The target is a TetR/AcrR family transcriptional regulator from Vibrio. The site is a mostly helical surface, edged by loops, that mixes charged and polar side chains with hydrophobic patches.

Target sequence: MRVSKQQAEANRAHIVETSAKLFREKGYNGIGVADLMAQAGFTAGGFYKNFASKTDLMVEATALCFEQSKQNNTTLDKEAFITQYLSPKHRDNTGTGCVFAALSHDAARQEDSVKTLFENGLETFIQSLGANNAAEREQNIALFSQMVGAITLARSCPENSPLADEILTACLHQILGEEKSSESSVTDEE

Starting minibinder, 65 residues: MKEEPFSIPTLKRVFRFQLSAFKENLSYARNRGDPERAARVSRRFAAYLEKVAARFREAEKAEEQ

The binder meets the site with an N-terminal loop and two helices. All structures and binding effects here come from computation, not measurement. Each step modifies the best design so far, called the parent sequence.

## Step 1: Gln18 and Glu24

For the binder carrying glutamine 18 to leucine and glutamate 24 to lysine, predicted association is strongly disfavored relative to the parent sequence. In the parent's first helix, Gln18 hydrogen-bonds to target Asn120 and Glu24 forms a salt bridge with target Lys70. The variant cannot be placed reliably. Leucine lacks a hydrogen-bonding side chain and lysine would face a like charge, so either replacement could be responsible.

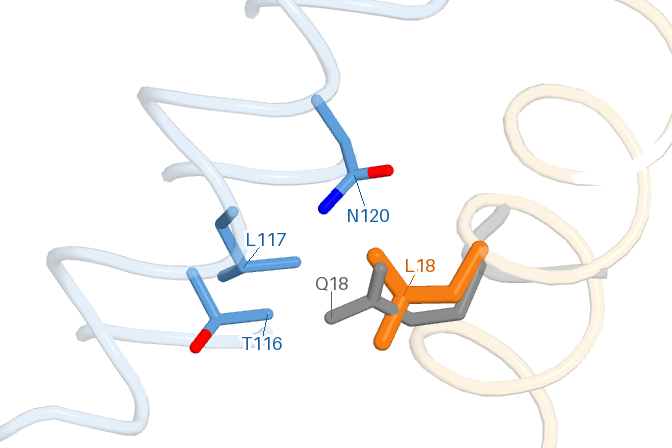
Glutamine 18 to leucine, with the old side chain gray, the new one orange, and target Thr116, Leu117 and Asn120 blue. In every panel, a dashed line is a polar contact in that particular model; a bond that most other predictions lack is treated as absent in the text.

## Step 2: Thr10

Consider threonine 10 to tyrosine, which is predicted to worsen binding greatly. Early in the first helix, Thr10 hydrogen-bonds to target Arg12, Asp56 and Glu60. No dependable arrangement emerges with tyrosine. Its ring probably crowds this polar cluster and carries the hydroxyl beyond those partners.

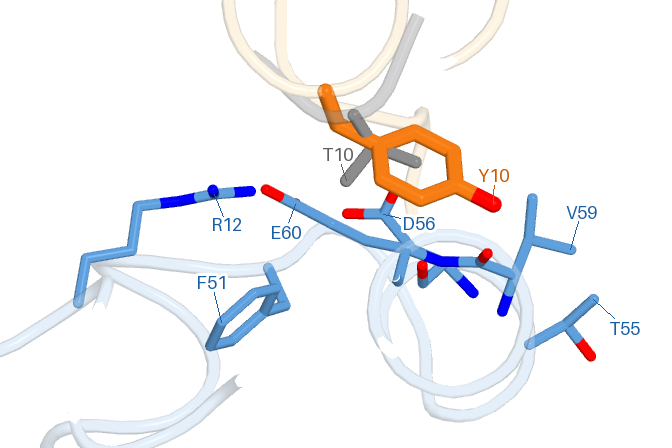
Threonine 10 to tyrosine, laid onto the parent's pose beside target Arg12, Asp56 and Glu60.

## Step 3: Phe6 and Ala47

Introduced together, phenylalanine 6 to leucine and alanine 47 to glutamate are a setback for predicted binding. Phe6, in the loop, rests against target Thr55, Asp56 and Val59, while Ala47, in the second helix, has no persistent target contact. The variant's position is uncertain. Losing the ring's broad surface is a plausible cause, though the replacements are not separated.

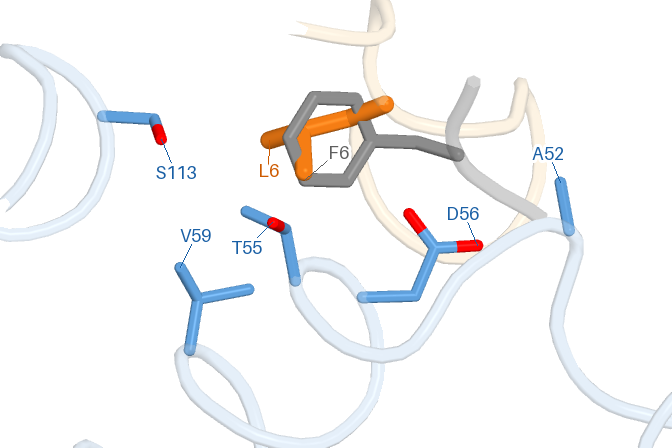
Phenylalanine 6 to leucine, near target Thr55, Asp56 and Val59.

## Step 4: Arg13

Summary for arginine 13 to glutamine: a predicted setback. From the first helix, Arg13 lies against target Ala63 and forms salt bridges with Glu60 and Glu67. The variant has no trustworthy placement, but a shorter, neutral side chain presumably serves this acidic patch less well.

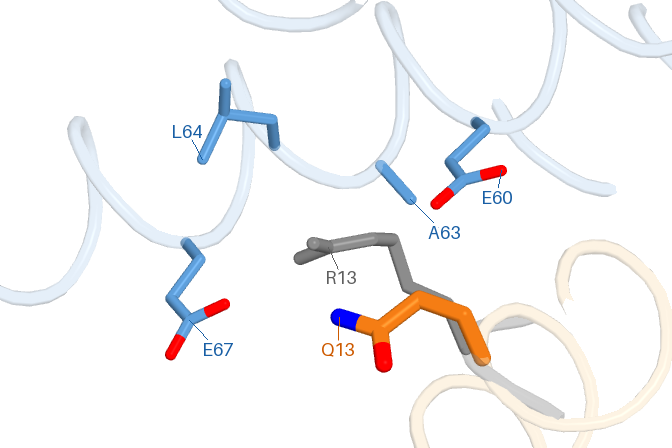
Arginine 13 to glutamine, near target Glu60, Ala63 and Glu67.

## Step 5: Asn25

With asparagine 25 to serine, modelled association is on par with the parent sequence. Both side chains hydrogen-bond from the first helix to target Gln127, which may explain the tolerance. The replacement is not kept, and the starting design remains the parent.

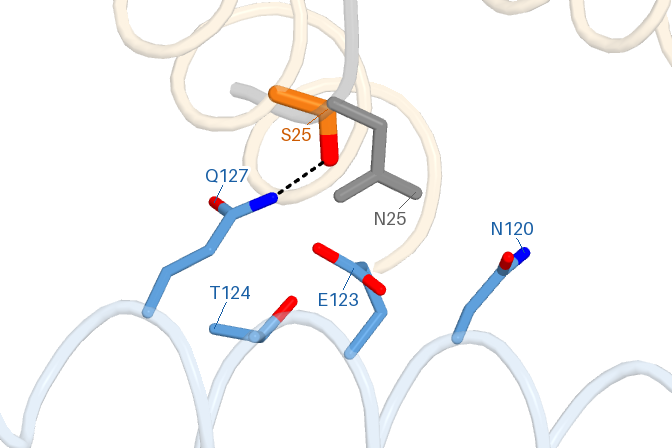
Asparagine 25 to serine, near target Glu123, Thr124 and Gln127.

## Step 6: Glu4 and Arg13

Consider glutamate 4 to lysine with arginine 13 to tryptophan, a pair expected to worsen binding sharply. In the parent, loop residue Glu4 touches target Thr55 and Arg13 pairs with target Glu60 and Glu67. The new contacts cannot be assigned. Tryptophan, like glutamine in step 4, removes the charge behind those salt bridges, although the charge reversal at position 4 may also matter.

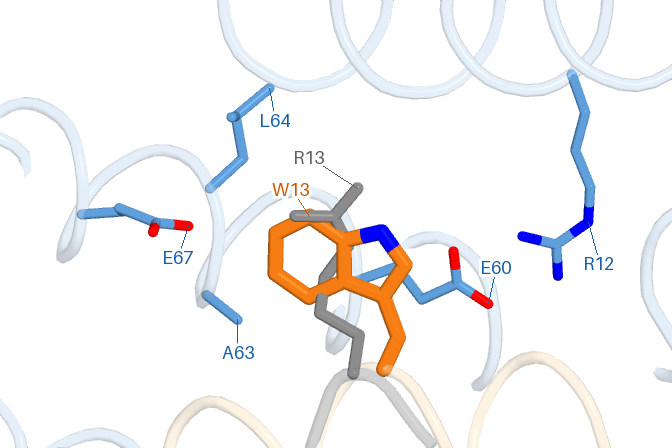
Arginine 13 to tryptophan, near target Glu60, Ala63 and Glu67.

## Step 7: Glu4 and Asn25

In this binder, glutamate 4 to tyrosine and asparagine 25 to tyrosine are a large setback for computed binding. The original residues meet target Thr55 and Gln127, respectively, and the variant finds no well-defined position. Aromatic bulk may fit poorly at either spot, but the cause is unresolved.

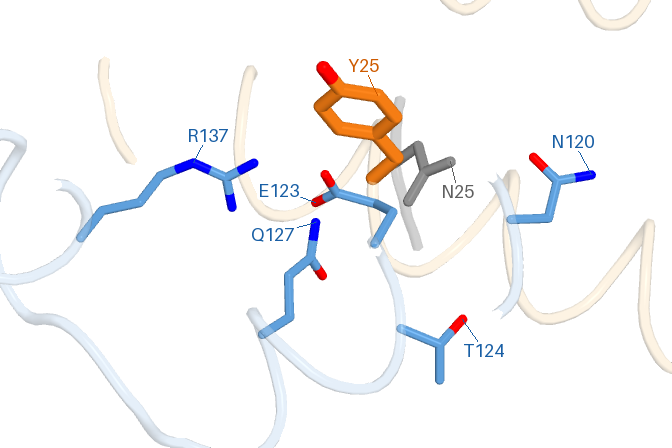
Asparagine 25 to tyrosine, near target Glu123, Gln127 and Arg137.

## Step 8: Ser7

Summary for serine 7 to threonine: a predicted improvement. This loop position retains its hydrogen bonds to target Arg12 and Asp56, including the backbone bond to Asp56. Threonine also nestles against target Phe51, Ala52 and Asp56, while binder Pro5 loses its packing with target Ser53. The added methyl group seems to fill space without disturbing the polar network. Thr7 enters the parent sequence.

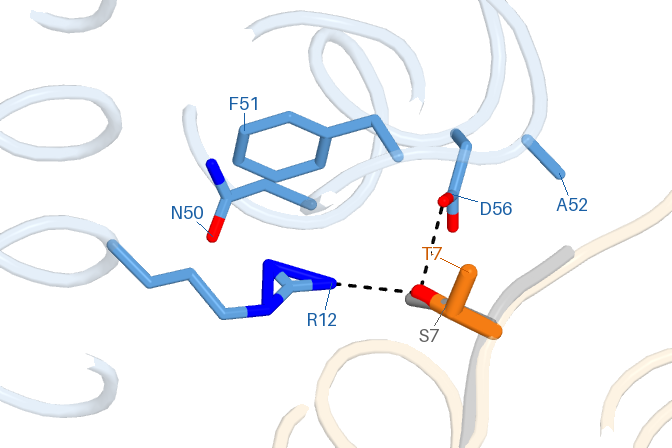
Serine 7 to threonine, near target Arg12, Phe51, Ala52 and Asp56.

## Step 9: Glu4 and Arg32

For the binder carrying glutamate 4 to valine and arginine 32 to leucine, predicted association is disfavored relative to the parent. Position 4 trades contact with target Ser53 and Thr55 for Ala52. Late in the first helix, Arg32 hydrogen-bonds to the backbone of target Ala131 and touches Asn133, whereas Leu32 finds no lasting partner. Either loss could contribute.

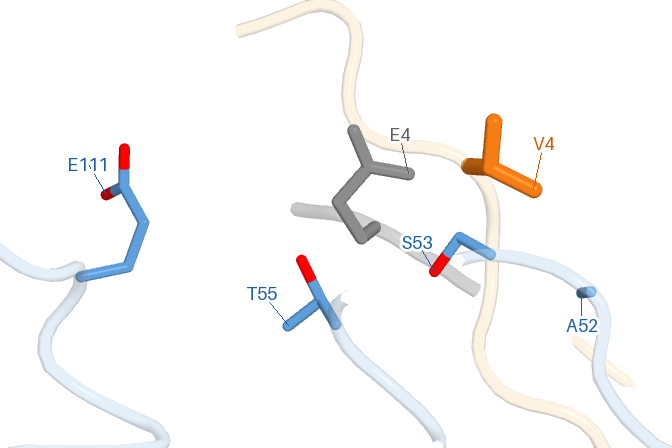
Glutamate 4 to valine, near target Ala52, Ser53 and Thr55.

## Step 10: Tyr28

Consider tyrosine 28 to tryptophan, which tends to worsen modelled binding. Tyr28, in the first helix, leans on target Gln127. Tryptophan keeps that contact and also reaches target Arg137, so the contacts do not explain the decline.

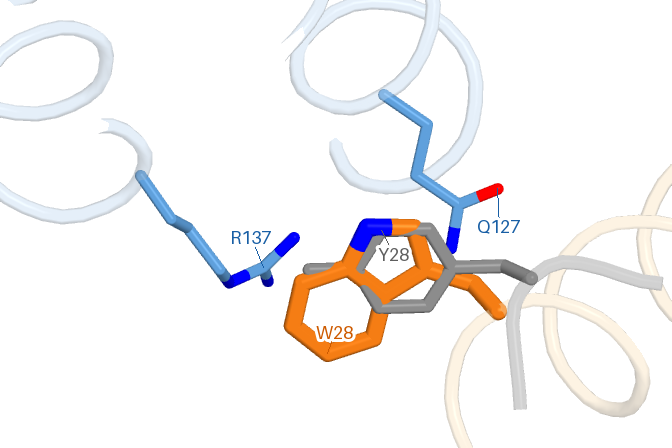
Tyrosine 28 to tryptophan, near target Gln127 and Arg137.

## Step 11: Glu4 and Arg32

Introduced together, glutamate 4 to methionine and arginine 32 to lysine are a major setback for predicted binding. Glu4 contacts target Ser53 and Thr55, and Arg32 contacts target Ala131 and Asn133, but the variant's geometry is too uncertain to compare. Lysine preserves charge without arginine's reach, while methionine makes position 4 nonpolar. Neither effect is isolated.

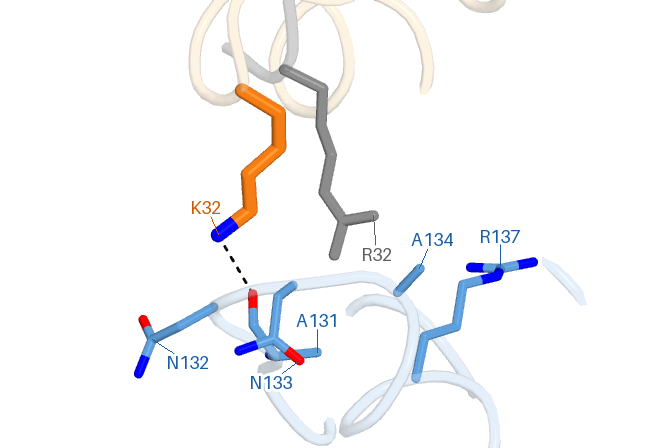
Arginine 32 to lysine, near target Ala131, Asn133 and Arg137.

## Step 12: Thr10 and Tyr28

Summary for threonine 10 to glycine with tyrosine 28 to glutamine: a computed setback. Gly10 only grazes target Arg12, Asp56 and Glu60, losing threonine's hydrogen bonds and its contact with Val59. Gln28 still meets target Gln127, and binder Pro5 regains packing with target Ser53. Position 10 is the likelier cause, especially as glycine tends to destabilize helices, but Gln28 cannot be excluded.

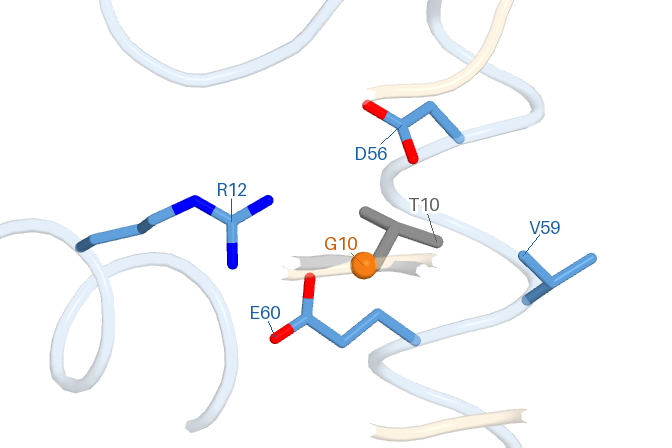
Threonine 10 to glycine, near target Arg12, Asp56, Val59 and Glu60.

## Step 13: Phe22

With phenylalanine 22 to tyrosine, predicted association is favored over the parent sequence. Phe22, in the first helix, has no consistent target contact, whereas Tyr22 settles against target Asn120. Binder Gln18 gains packing with target Leu117 and Asn120, and binder Asn25 with target Glu123, while binder Thr10 loses target Val59. The hydroxyl may help seat the helix on this polar surface. Tyr22 is carried forward.

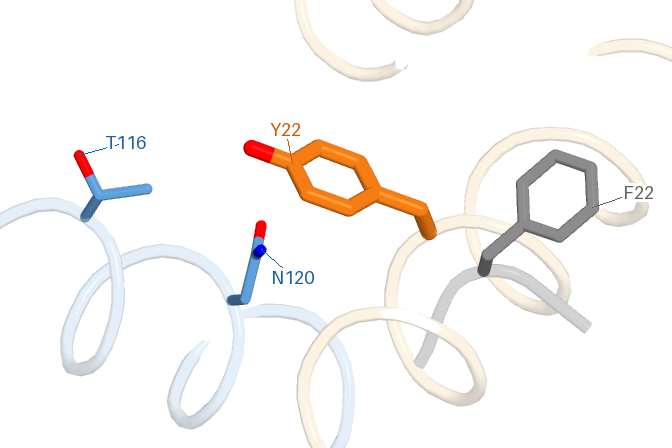
Phenylalanine 22 to tyrosine, near target Thr116 and Asn120.

## Step 14: Glu4 and Gln18

Consider glutamate 4 to serine with glutamine 18 to asparagine, which together improve predicted binding. Glu4 hydrogen-bonds to target Thr55 but sits near the like charge of target Glu111. Ser4 keeps the Thr55 bond and engages Glu111 through side-chain and backbone hydrogen bonds. Asn18 still hydrogen-bonds to target Asn120 but gives up glutamine's packing there and on Leu117.

Elsewhere, binder Glu24 gains a hydrogen bond to target Thr124, binder Asn25 loses its bond to target Gln127, and binder Arg13 loses contact with target Leu64. Relief of repulsion is a reasonable explanation, though credit belongs to the pair. Both replacements are kept.

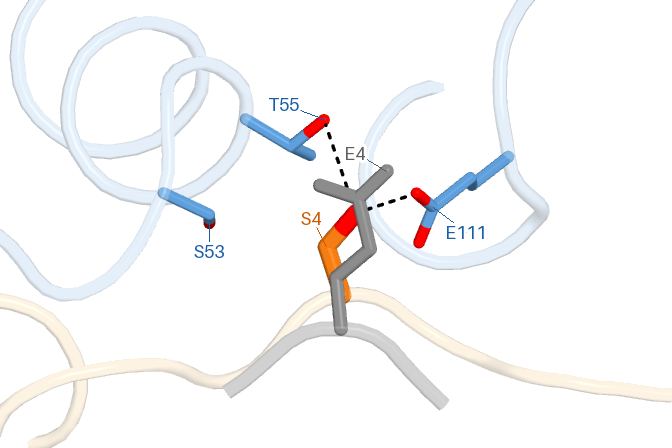
Glutamate 4 to serine, near target Ser53, Thr55 and Glu111.

## Step 15: Tyr28

Introduced into the current parent, tyrosine 28 to tryptophan is neutral for predicted binding. Tyr28 now touches target Gln127 and Arg137, while tryptophan touches only Arg137. The contrast with step 10 suggests that the effect depends on the surrounding sequence. Tyr28 stays.

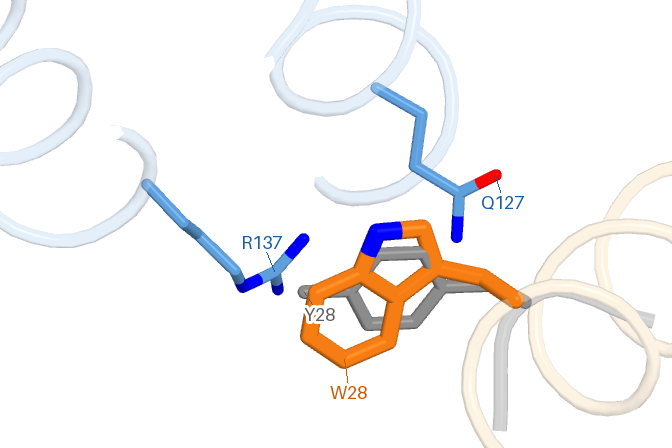
Tyrosine 28 to tryptophan, beside target Gln127 and Arg137.

## Step 16: Phe6

Summary for phenylalanine 6 to methionine: a large predicted setback. Phe6 covers target Thr55, Asp56, Val59 and Ser113, of which methionine retains only Asp56 and Val59. Binder Ser4 also loses its hold on target Thr55 and its backbone bond to Glu111. A new salt bridge from binder Lys51 to target Asp112 does not compensate. The rigid ring appears to organize the loop, consistent with step 3.

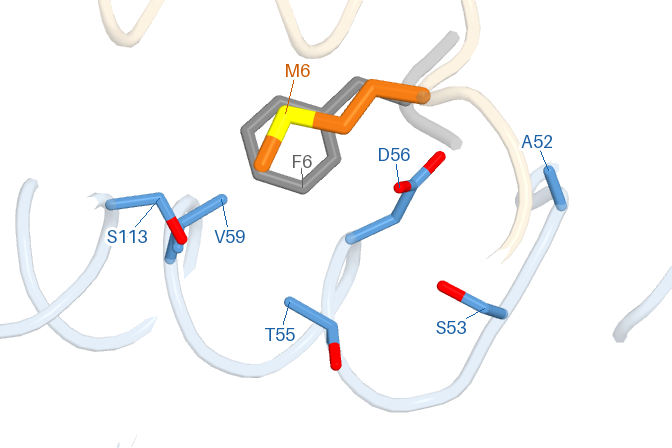
Phenylalanine 6 to methionine, near target Thr55, Asp56, Val59 and Ser113.

## Final design

The best design comes from step 14 and carries Ser4, Thr7, Asn18 and Tyr22. It is predicted to bind far better than the start, with a confidently modelled interface.

Final sequence: MKESPFTIPTLKRVFRFNLSAYKENLSYARNRGDPERAARVSRRFAAYLEKVAARFREAEKAEEQ

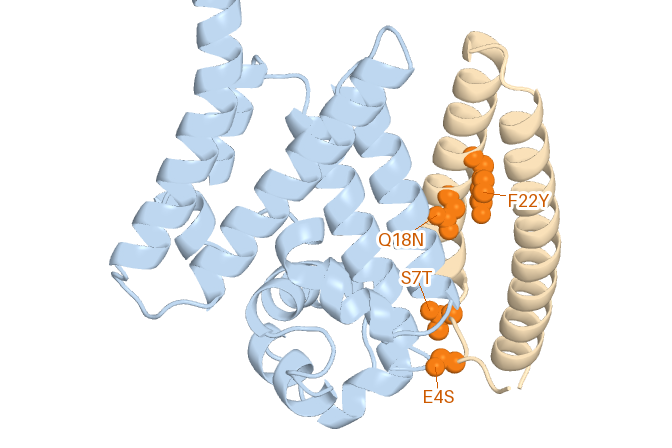
The final complex, with the target pale blue, the binder pale orange, and side chains that differ from the start as orange spheres.

## What the target favors

In and just after the binder's loop, the predictions favor an aromatic ring at position 6 over target Val59, and threonines at 7 and 10 bonding to target Arg12 and Asp56. A small, neutral hydroxyl side chain at 4 appears to suit target Thr55 and Glu111, though it is tested only alongside Asn18.

Along the first helix, they favor arginine at 13 facing target Glu60 and Glu67, with an amide at 18 and tyrosine at 22 beside target Asn120. Glu24 complements target Lys70, position 25 tolerates serine in the starting design, and enlarging Tyr28 brings no gain. Other modelled contacts remain untested: binder Phe17 against target Phe66 and Leu117, and salt bridges from binder Arg37 and Arg44 to target Glu123 and Glu119, respectively.

The predictions argue against losing the ring at 6, placing a bulky ring at 10, or removing the charge at 13. Paired replacements also cast doubt on glycine at 10, leucine at 18, lysine at 24, tyrosine at 25, hydrophobic or positive residues at 4, and replacing Arg32.